A surface made of a threonine-rich loop, a short nonpolar strand and a helix lined with polar side chains poses a mixed chemical problem. A binder must cover the hydrocarbon while replacing the hydrogen bonds that nearby polar groups would otherwise make with water. The site here belonged to the galactitol-specific IIB component of a phosphotransferase system (PTS) from Bacillota, and the binder was a nanobody. Binding was never measured; all structures and outcomes came from a structure prediction model.

The target sequence was: MGKVKIMCVCGTGIATSTVVHNGVANMCKKNNIEYEIIQCKSLEVKSKLNTFSPDLIVSTTTISTTTTIPIISGIAFLSGVGLEKVEEQIITALKQTLGVI

The starting nanobody was: QVQLVESGGGLVQAGDSLTLSCAASGRTSDIETVGWFRQHPGKEREFVASIRWSDGDTYYADSVKGRFTISRDDVKNMVYLQMNSLKPEDTAVYYCAAAQYYIATGSAKYYSYWGQGTQVTVSS

Backbone model:
């Protein structure tokens, strides 16, 4: 199995990007998926798509850049509502990336 | 849990128009993206167009921009592909597909649900 690369995008809040990062990391650990996660500001998205080449974007803000990379809303990590659904979305996307499903 | 059924394919002449329909049923609340793909004889499936379920935002492959329009009717759980100015190179099996998350363009591997396909043949 390969290692997945995940980009967590939040607007300006450092605390919110840490919450999302930790939530995604915990889901990967729970599901035995090797991962690398970076935190990214909205302004850095286009640049980081080229340099980091993520397999998945988890974002709490709107991303207007066109990309082939799947985008999942990370708002549930901040609100606590819908965490089961967001986990299903994230793990499905990562498994599809890995070719496991 | 989600079923997709395409309809509207057929044989047409170059320059004609055709509308494909995709009926979604089952647990349609799982759908975030609906896309159309096509498979030319002997080739891999290729992306045609996509629409985001929540807001209707659309994306098109360059080869169909200006000629094809994707749209949806969320009351009827239908997605449409209006194909205008058809060319022989548009001949393919067209597939409706759905994903649980947003993807504007991309690889077929991210779409979890697939229809059976409908044949479109454009004669010169």
């Amino acid at each position: 199995m390969g290692k997945v690369k995940i980009m967590c995008v939040c607007g300006t809040g450092i605390a919110t990007s840490t919450v999302v990062h930790n939530g995604v990391a915990n889901m990967c650990k729970k599901n035995n998926i090797e991962y690398e996660i970076i935190q990214c500001k909205s302004l850095e998205v286009k640049s980081k798509l080229n340099t980091f080449s993520p397999d998945l974007i988890v974002s709490t803000t709107t991303i207007s850049t066109t990309t082939t990379i799947p985008i999942i809303s990370g708002i549930a990590f901040l609100s606590g509502v819908g965490l089961e659904k967001v986990e299903e979305q994230i793990i499905t996307a990562l498994k599809q990336t890995l070719g496991v499903i | 849990q989600v079923q997709l059924v395409e309809s509207g394919g057929g044989l047409v002449q170059a320059g004609d128009s055709l509308t494909l329909s995709c009926a979604a049923s089952g647990r349609t609340s799982d759908i975030e993206t609906v896309g159309w793909f096509r498979q030319h004889p002997g080739k891999e499936r290729e992306f045609v167009a996509s629409i985001r379920w929540s807001d209707g935002d659309t994306y098109y492959a360059d080869s169909v921009k200006g000629r094809f329009t994707i749209s949806r009717d969320d009351v009827k759980n239908m997605v449409y592909l209006q194909m205008n100015s058809l060319k022989p190179e548009d001949t393919a099996v067209y597939y409706c597909a759905a994903a649980q998350y947003y993807i504007a363009t991309g690889s077929a591997k991210y779409y979890s649900y697939w229809g059976q396909g409908t044949q479109v043949t454009v004669s010169s």

Numbering ran sequentially along each chain, without an antibody scheme. The target's loop comprised Thr65 to Thr68 and Pro70, its strand Ile71 and Ile72, and its helical face Lys85 to Thr97. The nanobody engaged them mainly through its third binding loop, CDR3, with Tyr59 of CDR2 also resting on the target's Thr66. All mutations were in the nanobody, in CDR3 unless noted, and each round started from the best design so far.

The first round made Lys109Arg, at a lysine that only grazed Gln96 and Thr97 on the target's helix. Predicted affinity fell. Arginine kept the positive charge and the same faint contacts, which left the loss unexplained.

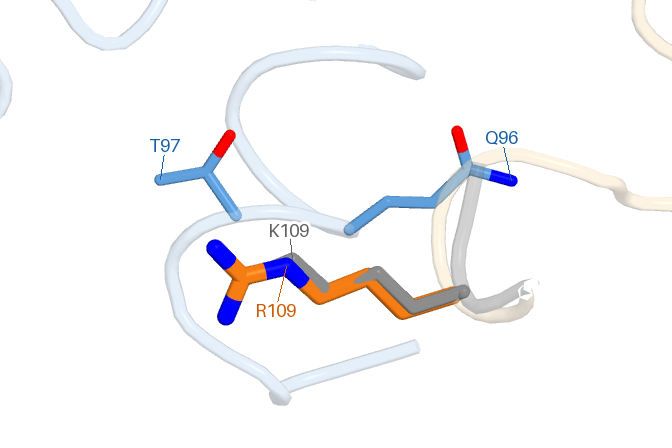
Lys109Arg beside the target's Gln96 and Thr97, with the old side chain gray, the new one orange and target residues blue. Each close-up shows one of several predicted models, with close polar atoms joined by dashes; only those that persist from model to model count as bonds in the text.

Round two paired Ala104Leu with Lys109Asn. The alanine had brushed the target's Thr67, and the lysine its Gln96 and Thr97. The variant was predicted to bind worse than the starting design. Leucine settled against Thr66, while asparagine kept only a faint touch on Gln96. Either mutation could have been responsible.

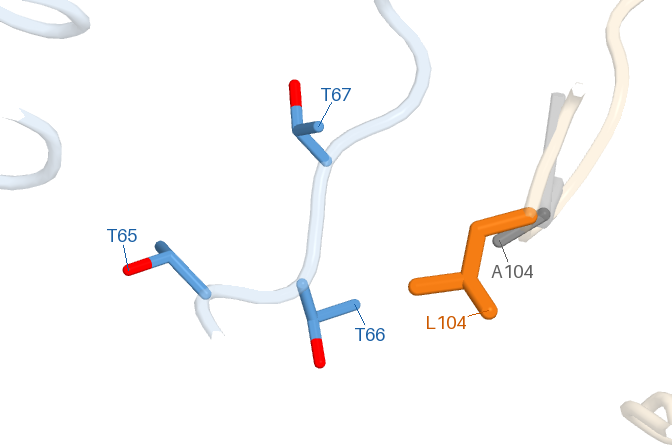
Ala104Leu with the target's Thr65, Thr66 and Thr67.

Round three combined Gly106Asp, at a glycine just touching the target's Thr68, with Tyr110Phe, at a ring lying on its Pro70. The pair came out far behind in the prediction. The nanobody could not be placed reliably, so a charged side chain on the glycine could not be judged separately from the loss of a hydroxyl.

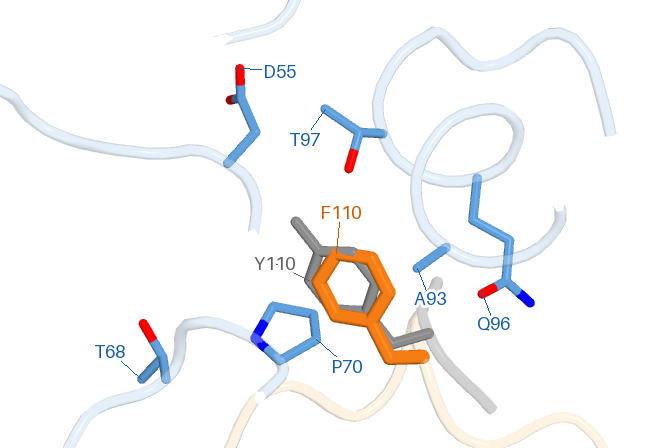
Tyr110Phe among the target's Pro70, Ala93, Gln96 and Thr97.

Ala99Ser and Ala104Gly followed in round four. Ala99 had no lasting target contact, and Ala104 only skimmed the target's Thr67. Predicted affinity fell sharply, and the binding mode became uncertain. Since neither alanine had offered much contact, a change in the shape or flexibility of CDR3 was a possible cause.

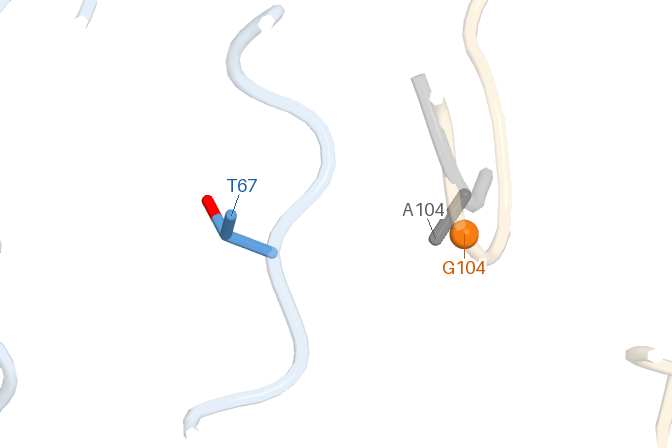
Ala104Gly next to the target's Thr67.

Round five introduced Thr105His and Tyr111Gly. The threonine had lightly touched the target's Thr67 and Thr68, and the tyrosine its Gln96. This design was predicted to bind far worse, and no dependable complex emerged. Removing the aromatic ring might have loosened CDR3, or histidine might have fitted poorly against the target's loop.

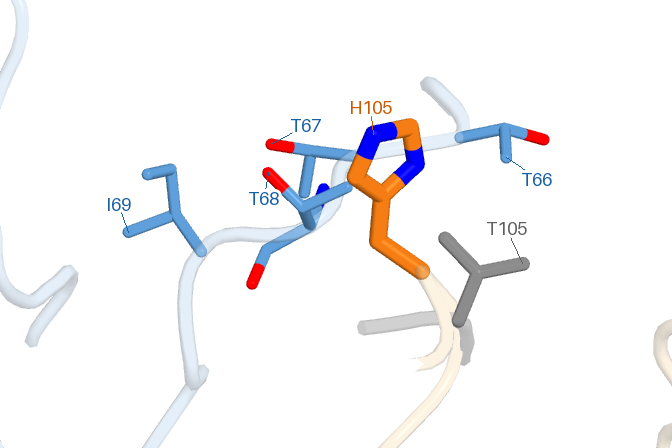
Thr105His, laid onto the earlier design's pose, near the target's Thr66 to Ile69.

In round six, Ile103Leu altered a side chain resting on the target's Pro70, and Ser112Phe replaced a hydrogen-bond partner of its Gln96. Predicted affinity dropped steeply, with no trustworthy placement. Phenylalanine could not have made the serine's side-chain hydrogen bond and needed much more room, although the leucine may also have contributed.

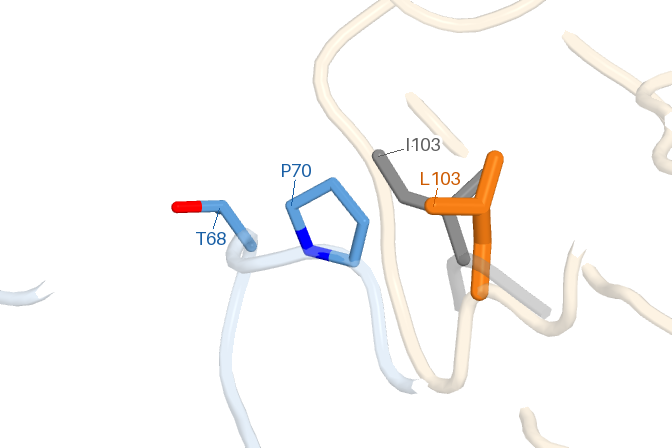
Ile103Leu beside the target's Thr68 and Pro70.

Round seven tested Tyr102Asn alone. The tyrosine lay against the target's Ile71, and their backbones shared a hydrogen bond. The mutant came out behind in the prediction. The backbone bond survived, but the side-chain packing disappeared, suggesting that Ile71 was better covered by a ring than by a small amide. Elsewhere, the nanobody's Gln100 lost its hydrogen bond to the target's Glu88, and its Tyr110 gained one to Thr97.

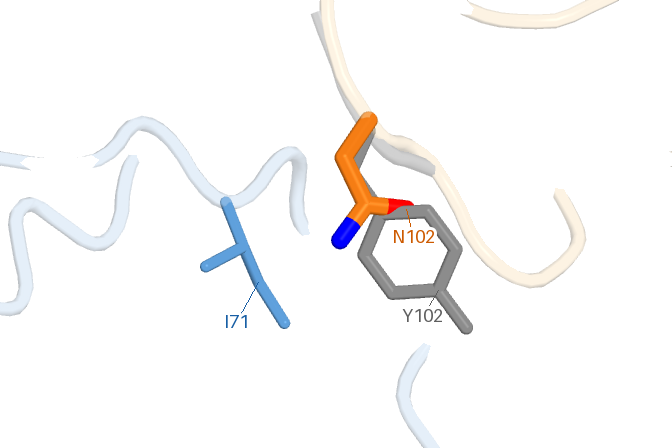
Tyr102Asn against the target's Ile71.

Round eight brought together Gln100Tyr and Ile103Leu. The glutamine hydrogen-bonded to the target's Glu88 and, through its backbone, to Gln89; the isoleucine covered Pro70. The combination was predicted to bind worse. Tyr100 kept the backbone bond and leaned on Thr92 but lost Glu88, while Leu103 stayed on Pro70. The nanobody's Tyr101 also reached Gln89, and its Tyr110 bonded to Thr97. Losing a partner for the carboxylate was a plausible cost, though the leucine's share was unknown.

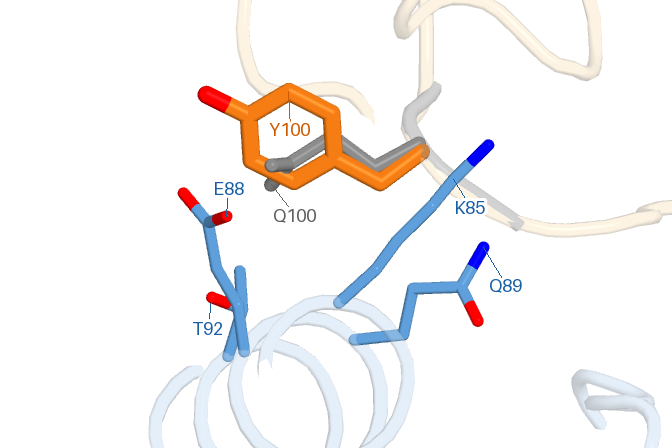
Gln100Tyr with the target's Lys85, Glu88, Gln89 and Thr92.

Round nine placed Ala104Ile at the alanine that grazed the target's Thr67. Predicted affinity declined. Isoleucine reached the target's Ile71, and the bond from the nanobody's Tyr110 to Thr97 appeared again. These gains did not explain the result, but added hydrophobic contact was evidently not enough here.

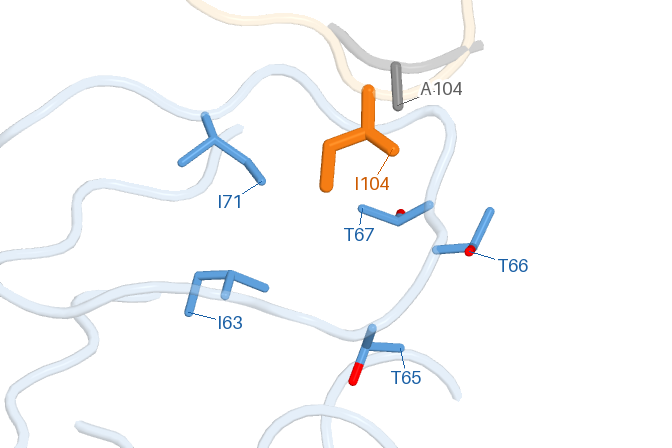
Ala104Ile near the target's Ile63, Thr65 to Thr67 and Ile71.

Gly106Arg, in round ten, changed only the glycine at the edge of the target's Thr68. The variant was predicted to bind far worse and had no well-defined position on the target. Both acidic and basic replacements had now fared badly, hinting at a need for glycine's small size or backbone freedom.

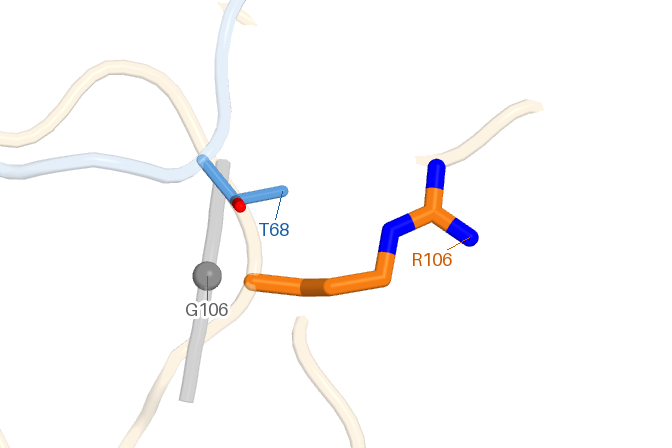
Gly106Arg beside the target's Thr68.

Round eleven joined Asp30Phe in CDR1 to Ser112Thr. The aspartate had no persistent target contact, whereas the serine bonded to the target's Gln96. The design came out far behind in the prediction, its arrangement unresolved. Threonine retained a hydroxyl, so its extra methyl group, the new ring in CDR1, or both may have been at fault.

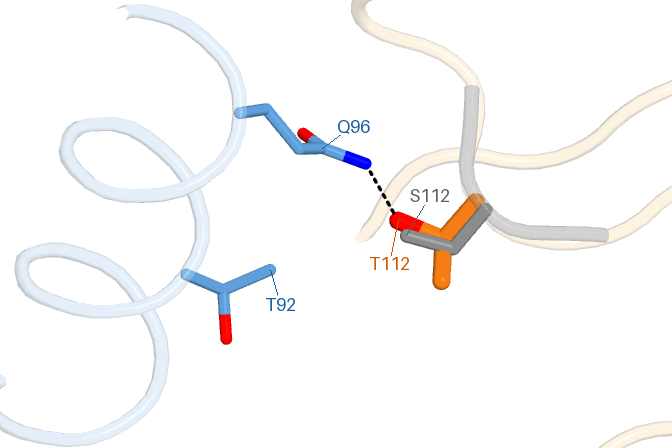
Ser112Thr near the target's Thr92 and Gln96.

Round twelve made Ile103Pro and Gly106Ala, at residues that respectively covered the target's Pro70 and brushed its Thr68. Predicted affinity fell, and the placement was again unreliable. Both mutations restricted the backbone and could have distorted CDR3. The starting design remained the best design so far.

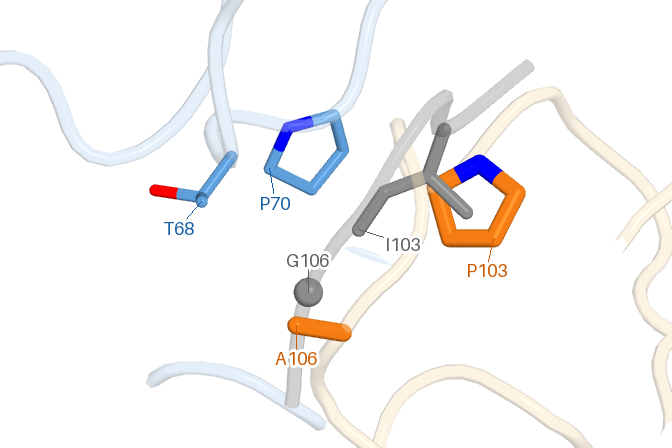
Ile103Pro and Gly106Ala with the target's Thr68 and Pro70.

In round thirteen, Tyr101Phe removed the hydroxyl from a residue that nestled among the target's Pro70, Ile72 and Ala93 and hydrogen-bonded to Gln96. The mutant was predicted to bind better and became the best design so far. Phenylalanine kept the nonpolar contacts and gave up the hydrogen bond. In such a hydrophobic recess, that bond may not have repaid the cost of stripping water from the hydroxyl. The nanobody's Tyr110 bonded to Thr97, but it had also done so in variants that fell behind.

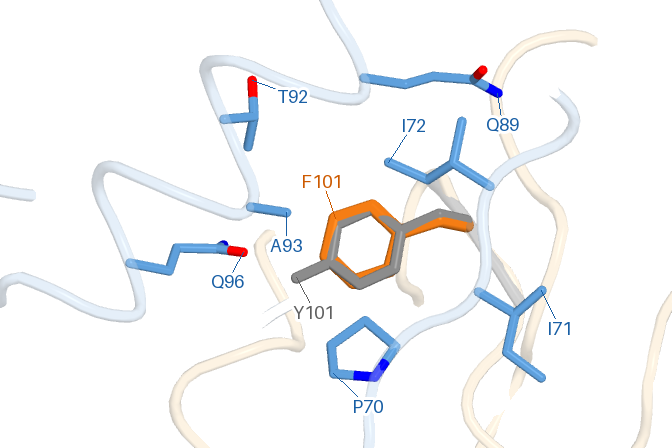
Tyr101Phe among the target's Pro70, Ile72, Ala93 and Gln96.

Round fourteen added Tyr102Phe and Tyr110Phe. Tyr102 held the target's Ile71 through side chain and backbone, while Tyr110 now lay against Pro70, Gln96 and Thr97 and hydrogen-bonded to the last. Predicted affinity rose greatly, and both mutations were carried forward. Phe102 preserved the Ile71 contacts; Phe110 stayed on Pro70 and Gln96 but let go of Thr97. Less polar rings may have been easier to bury, though neither could be credited alone. The result also cast suspicion on Gly106Asp as the cause of the loss in round three.

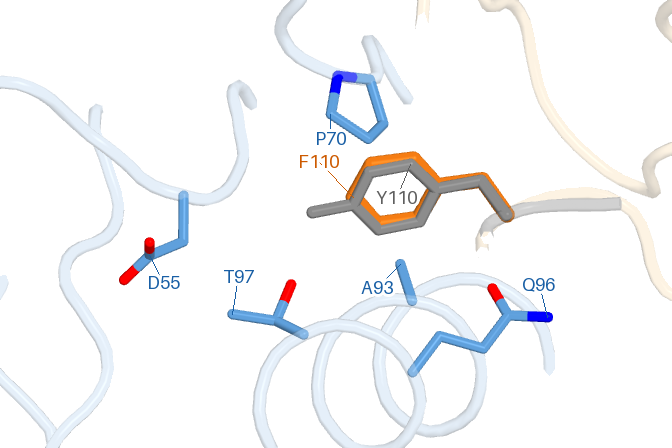
Tyr110Phe with the target's Pro70, Ala93, Gln96 and Thr97.

Round fifteen combined Ala104Gln and Thr105Leu. The alanine skimmed the target's Thr66 and Thr67, and the threonine its Thr67 and Thr68. The pair came out ahead in the prediction and joined the best design so far. Both new side chains rested on Thr66. Gln104 hydrogen-bonded to the backbone of Thr65, and the backbone of Leu105 bonded to that of Thr67. Together they seemed to suit a loop that offered both methyl groups and exposed peptide groups.

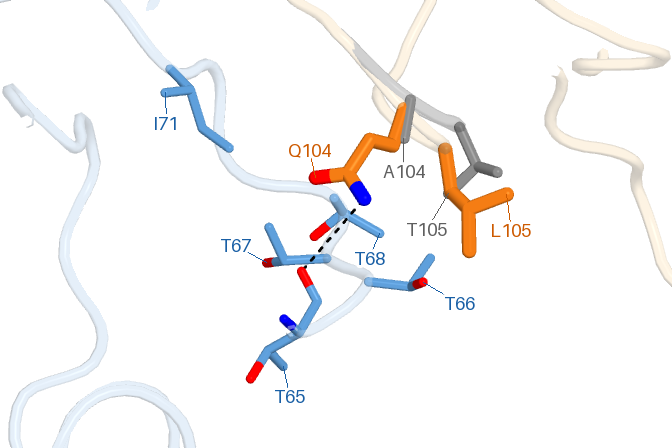
Ala104Gln and Thr105Leu along the target's Thr65 to Thr68 and Ile71.

Phe102Asp, in round sixteen, replaced the ring at the position that was packed against and backbone-bonded to the target's Ile71. The variant was predicted to bind worse. Aspartate kept both kinds of contact, but a carboxylate beside hydrocarbon was probably unfavorable, echoing the earlier asparagine. The nanobody's Gln104 also left Thr65 and Thr66 for the backbone of Thr67, while its Tyr59 came to rest on Thr66.

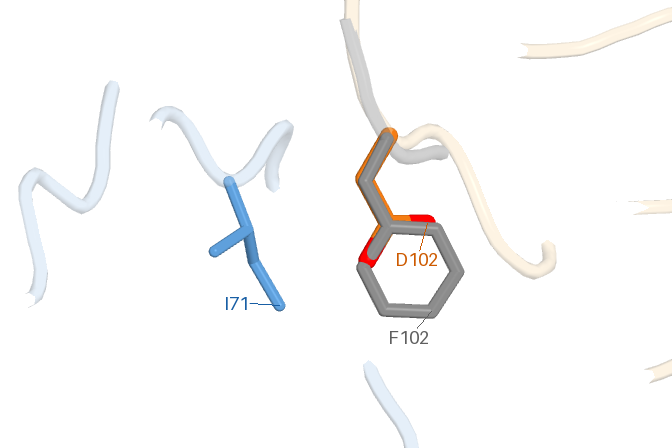
Phe102Asp against the target's Ile71.

Round seventeen made Gly106Gln, at a glycine now lightly touching the target's Thr67 and Thr68. Predicted affinity fell a long way. Glutamine lay on Thr68 and bonded to its backbone, and the nanobody gained hydrogen bonds from Ser29 to Lys85 and from Gln104 to the Thr67 backbone. However, Leu105 lost its backbone bond to Thr67. Even a side chain that found a partner here appeared to disturb the neighboring fit.

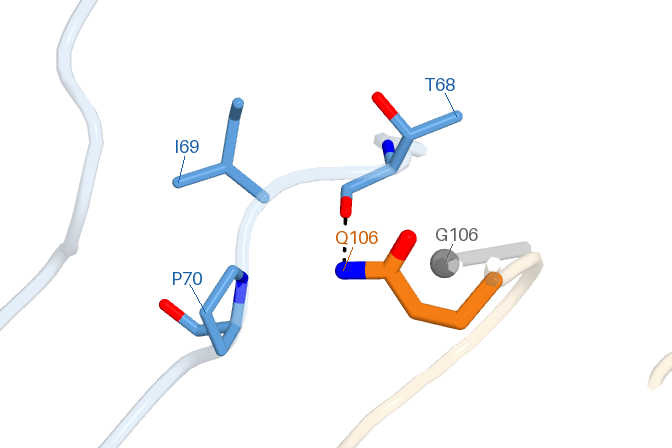
Gly106Gln beside the target's Thr68, Ile69 and Pro70.

Round eighteen paired Ser29Met in CDR1 with Gln104Leu. The serine only brushed the target's Lys85, whereas the glutamine bonded to the Thr65 backbone and rested on Thr66. The design came out far behind in the prediction. Methionine remained marginal, while leucine turned to Ile71, as isoleucine had earlier. Losing the polar link to the target's loop was the likelier cause, though it was not tested alone.

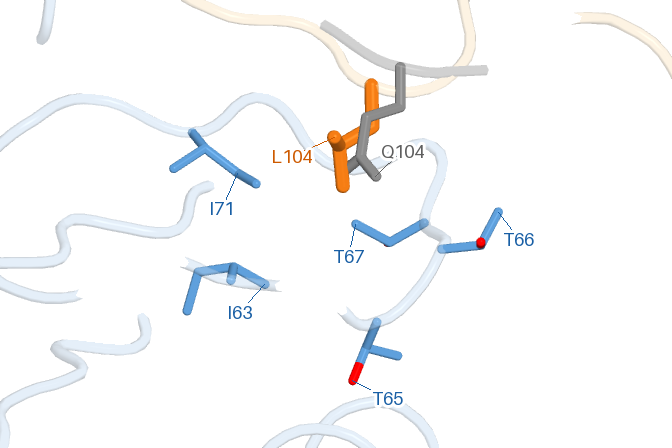
Gln104Leu near the target's Ile63, Thr65 to Thr67 and Ile71.

In round nineteen, Leu105Ala shortened the residue that covered the target's Thr66 and shared a backbone hydrogen bond with Thr67. The mutant was predicted to bind worse. Both interactions vanished, leaving a faint touch on Thr68. This single mutation supported a contribution from leucine itself, whose packing may have held the backbone in position to bond.

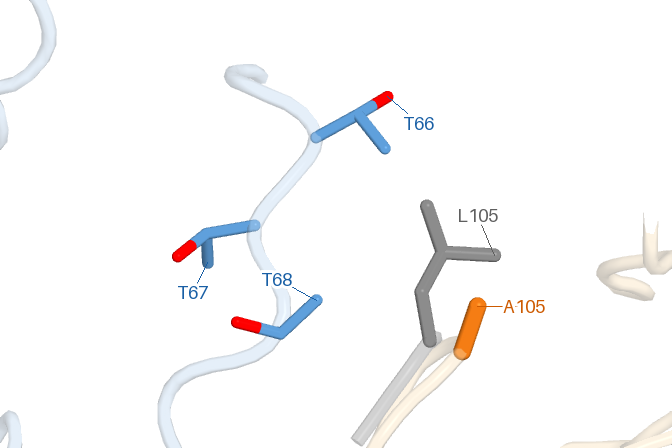
Leu105Ala with the target's Thr66, Thr67 and Thr68.

The best design overall was that of round fifteen, carrying Tyr101Phe, Tyr102Phe, Ala104Gln, Thr105Leu and Tyr110Phe. It was predicted to bind far better than the starting nanobody, with a confidently modelled interface.

Its sequence was: QVQLVESGGGLVQAGDSLTLSCAASGRTSDIETVGWFRQHPGKEREFVASIRWSDGDTYYADSVKGRFTISRDDVKNMVYLQMNSLKPEDTAVYYCAAAQFFIQLGSAKFYSYWGQGTQVTVSS

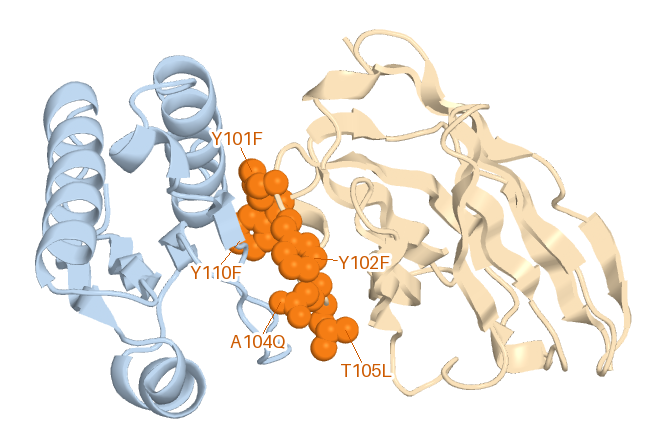
The final complex, with the target pale blue, the nanobody pale orange and side chains that differ from the start as orange spheres.

At the center of this site, the predictions favored aromatic rings without hydroxyls: the nanobody's Phe101 among the target's Pro70, Ile72 and Ala93, Phe102 on Ile71 with their backbones bonded, and Phe110 over Pro70 and Gln96. Along the target's threonine loop, they favored an amide at nanobody position 104 to reach the Thr65 backbone, and a sizeable aliphatic side chain at 105 to cover Thr66 while the main chain bonded to Thr67. On the target's helix, the best design kept polar partners, with Gln100 bonded to Glu88 and Gln89, and Ser112 and the Lys109 backbone bonded to Gln96.

The predictions disfavored small polar or charged side chains at nanobody position 102, aliphatic bulk at 104, alanine at 105, arginine at 109 and every replacement tried for Gly106. Keeping Gln100, Ile103 and Ser112 was also favored, though these were only ever mutated in pairs. Throughout, extra contacts were a poor guide to predicted affinity, which seemed to depend more on matching each side chain to the surface it faced and preserving the shape of CDR3.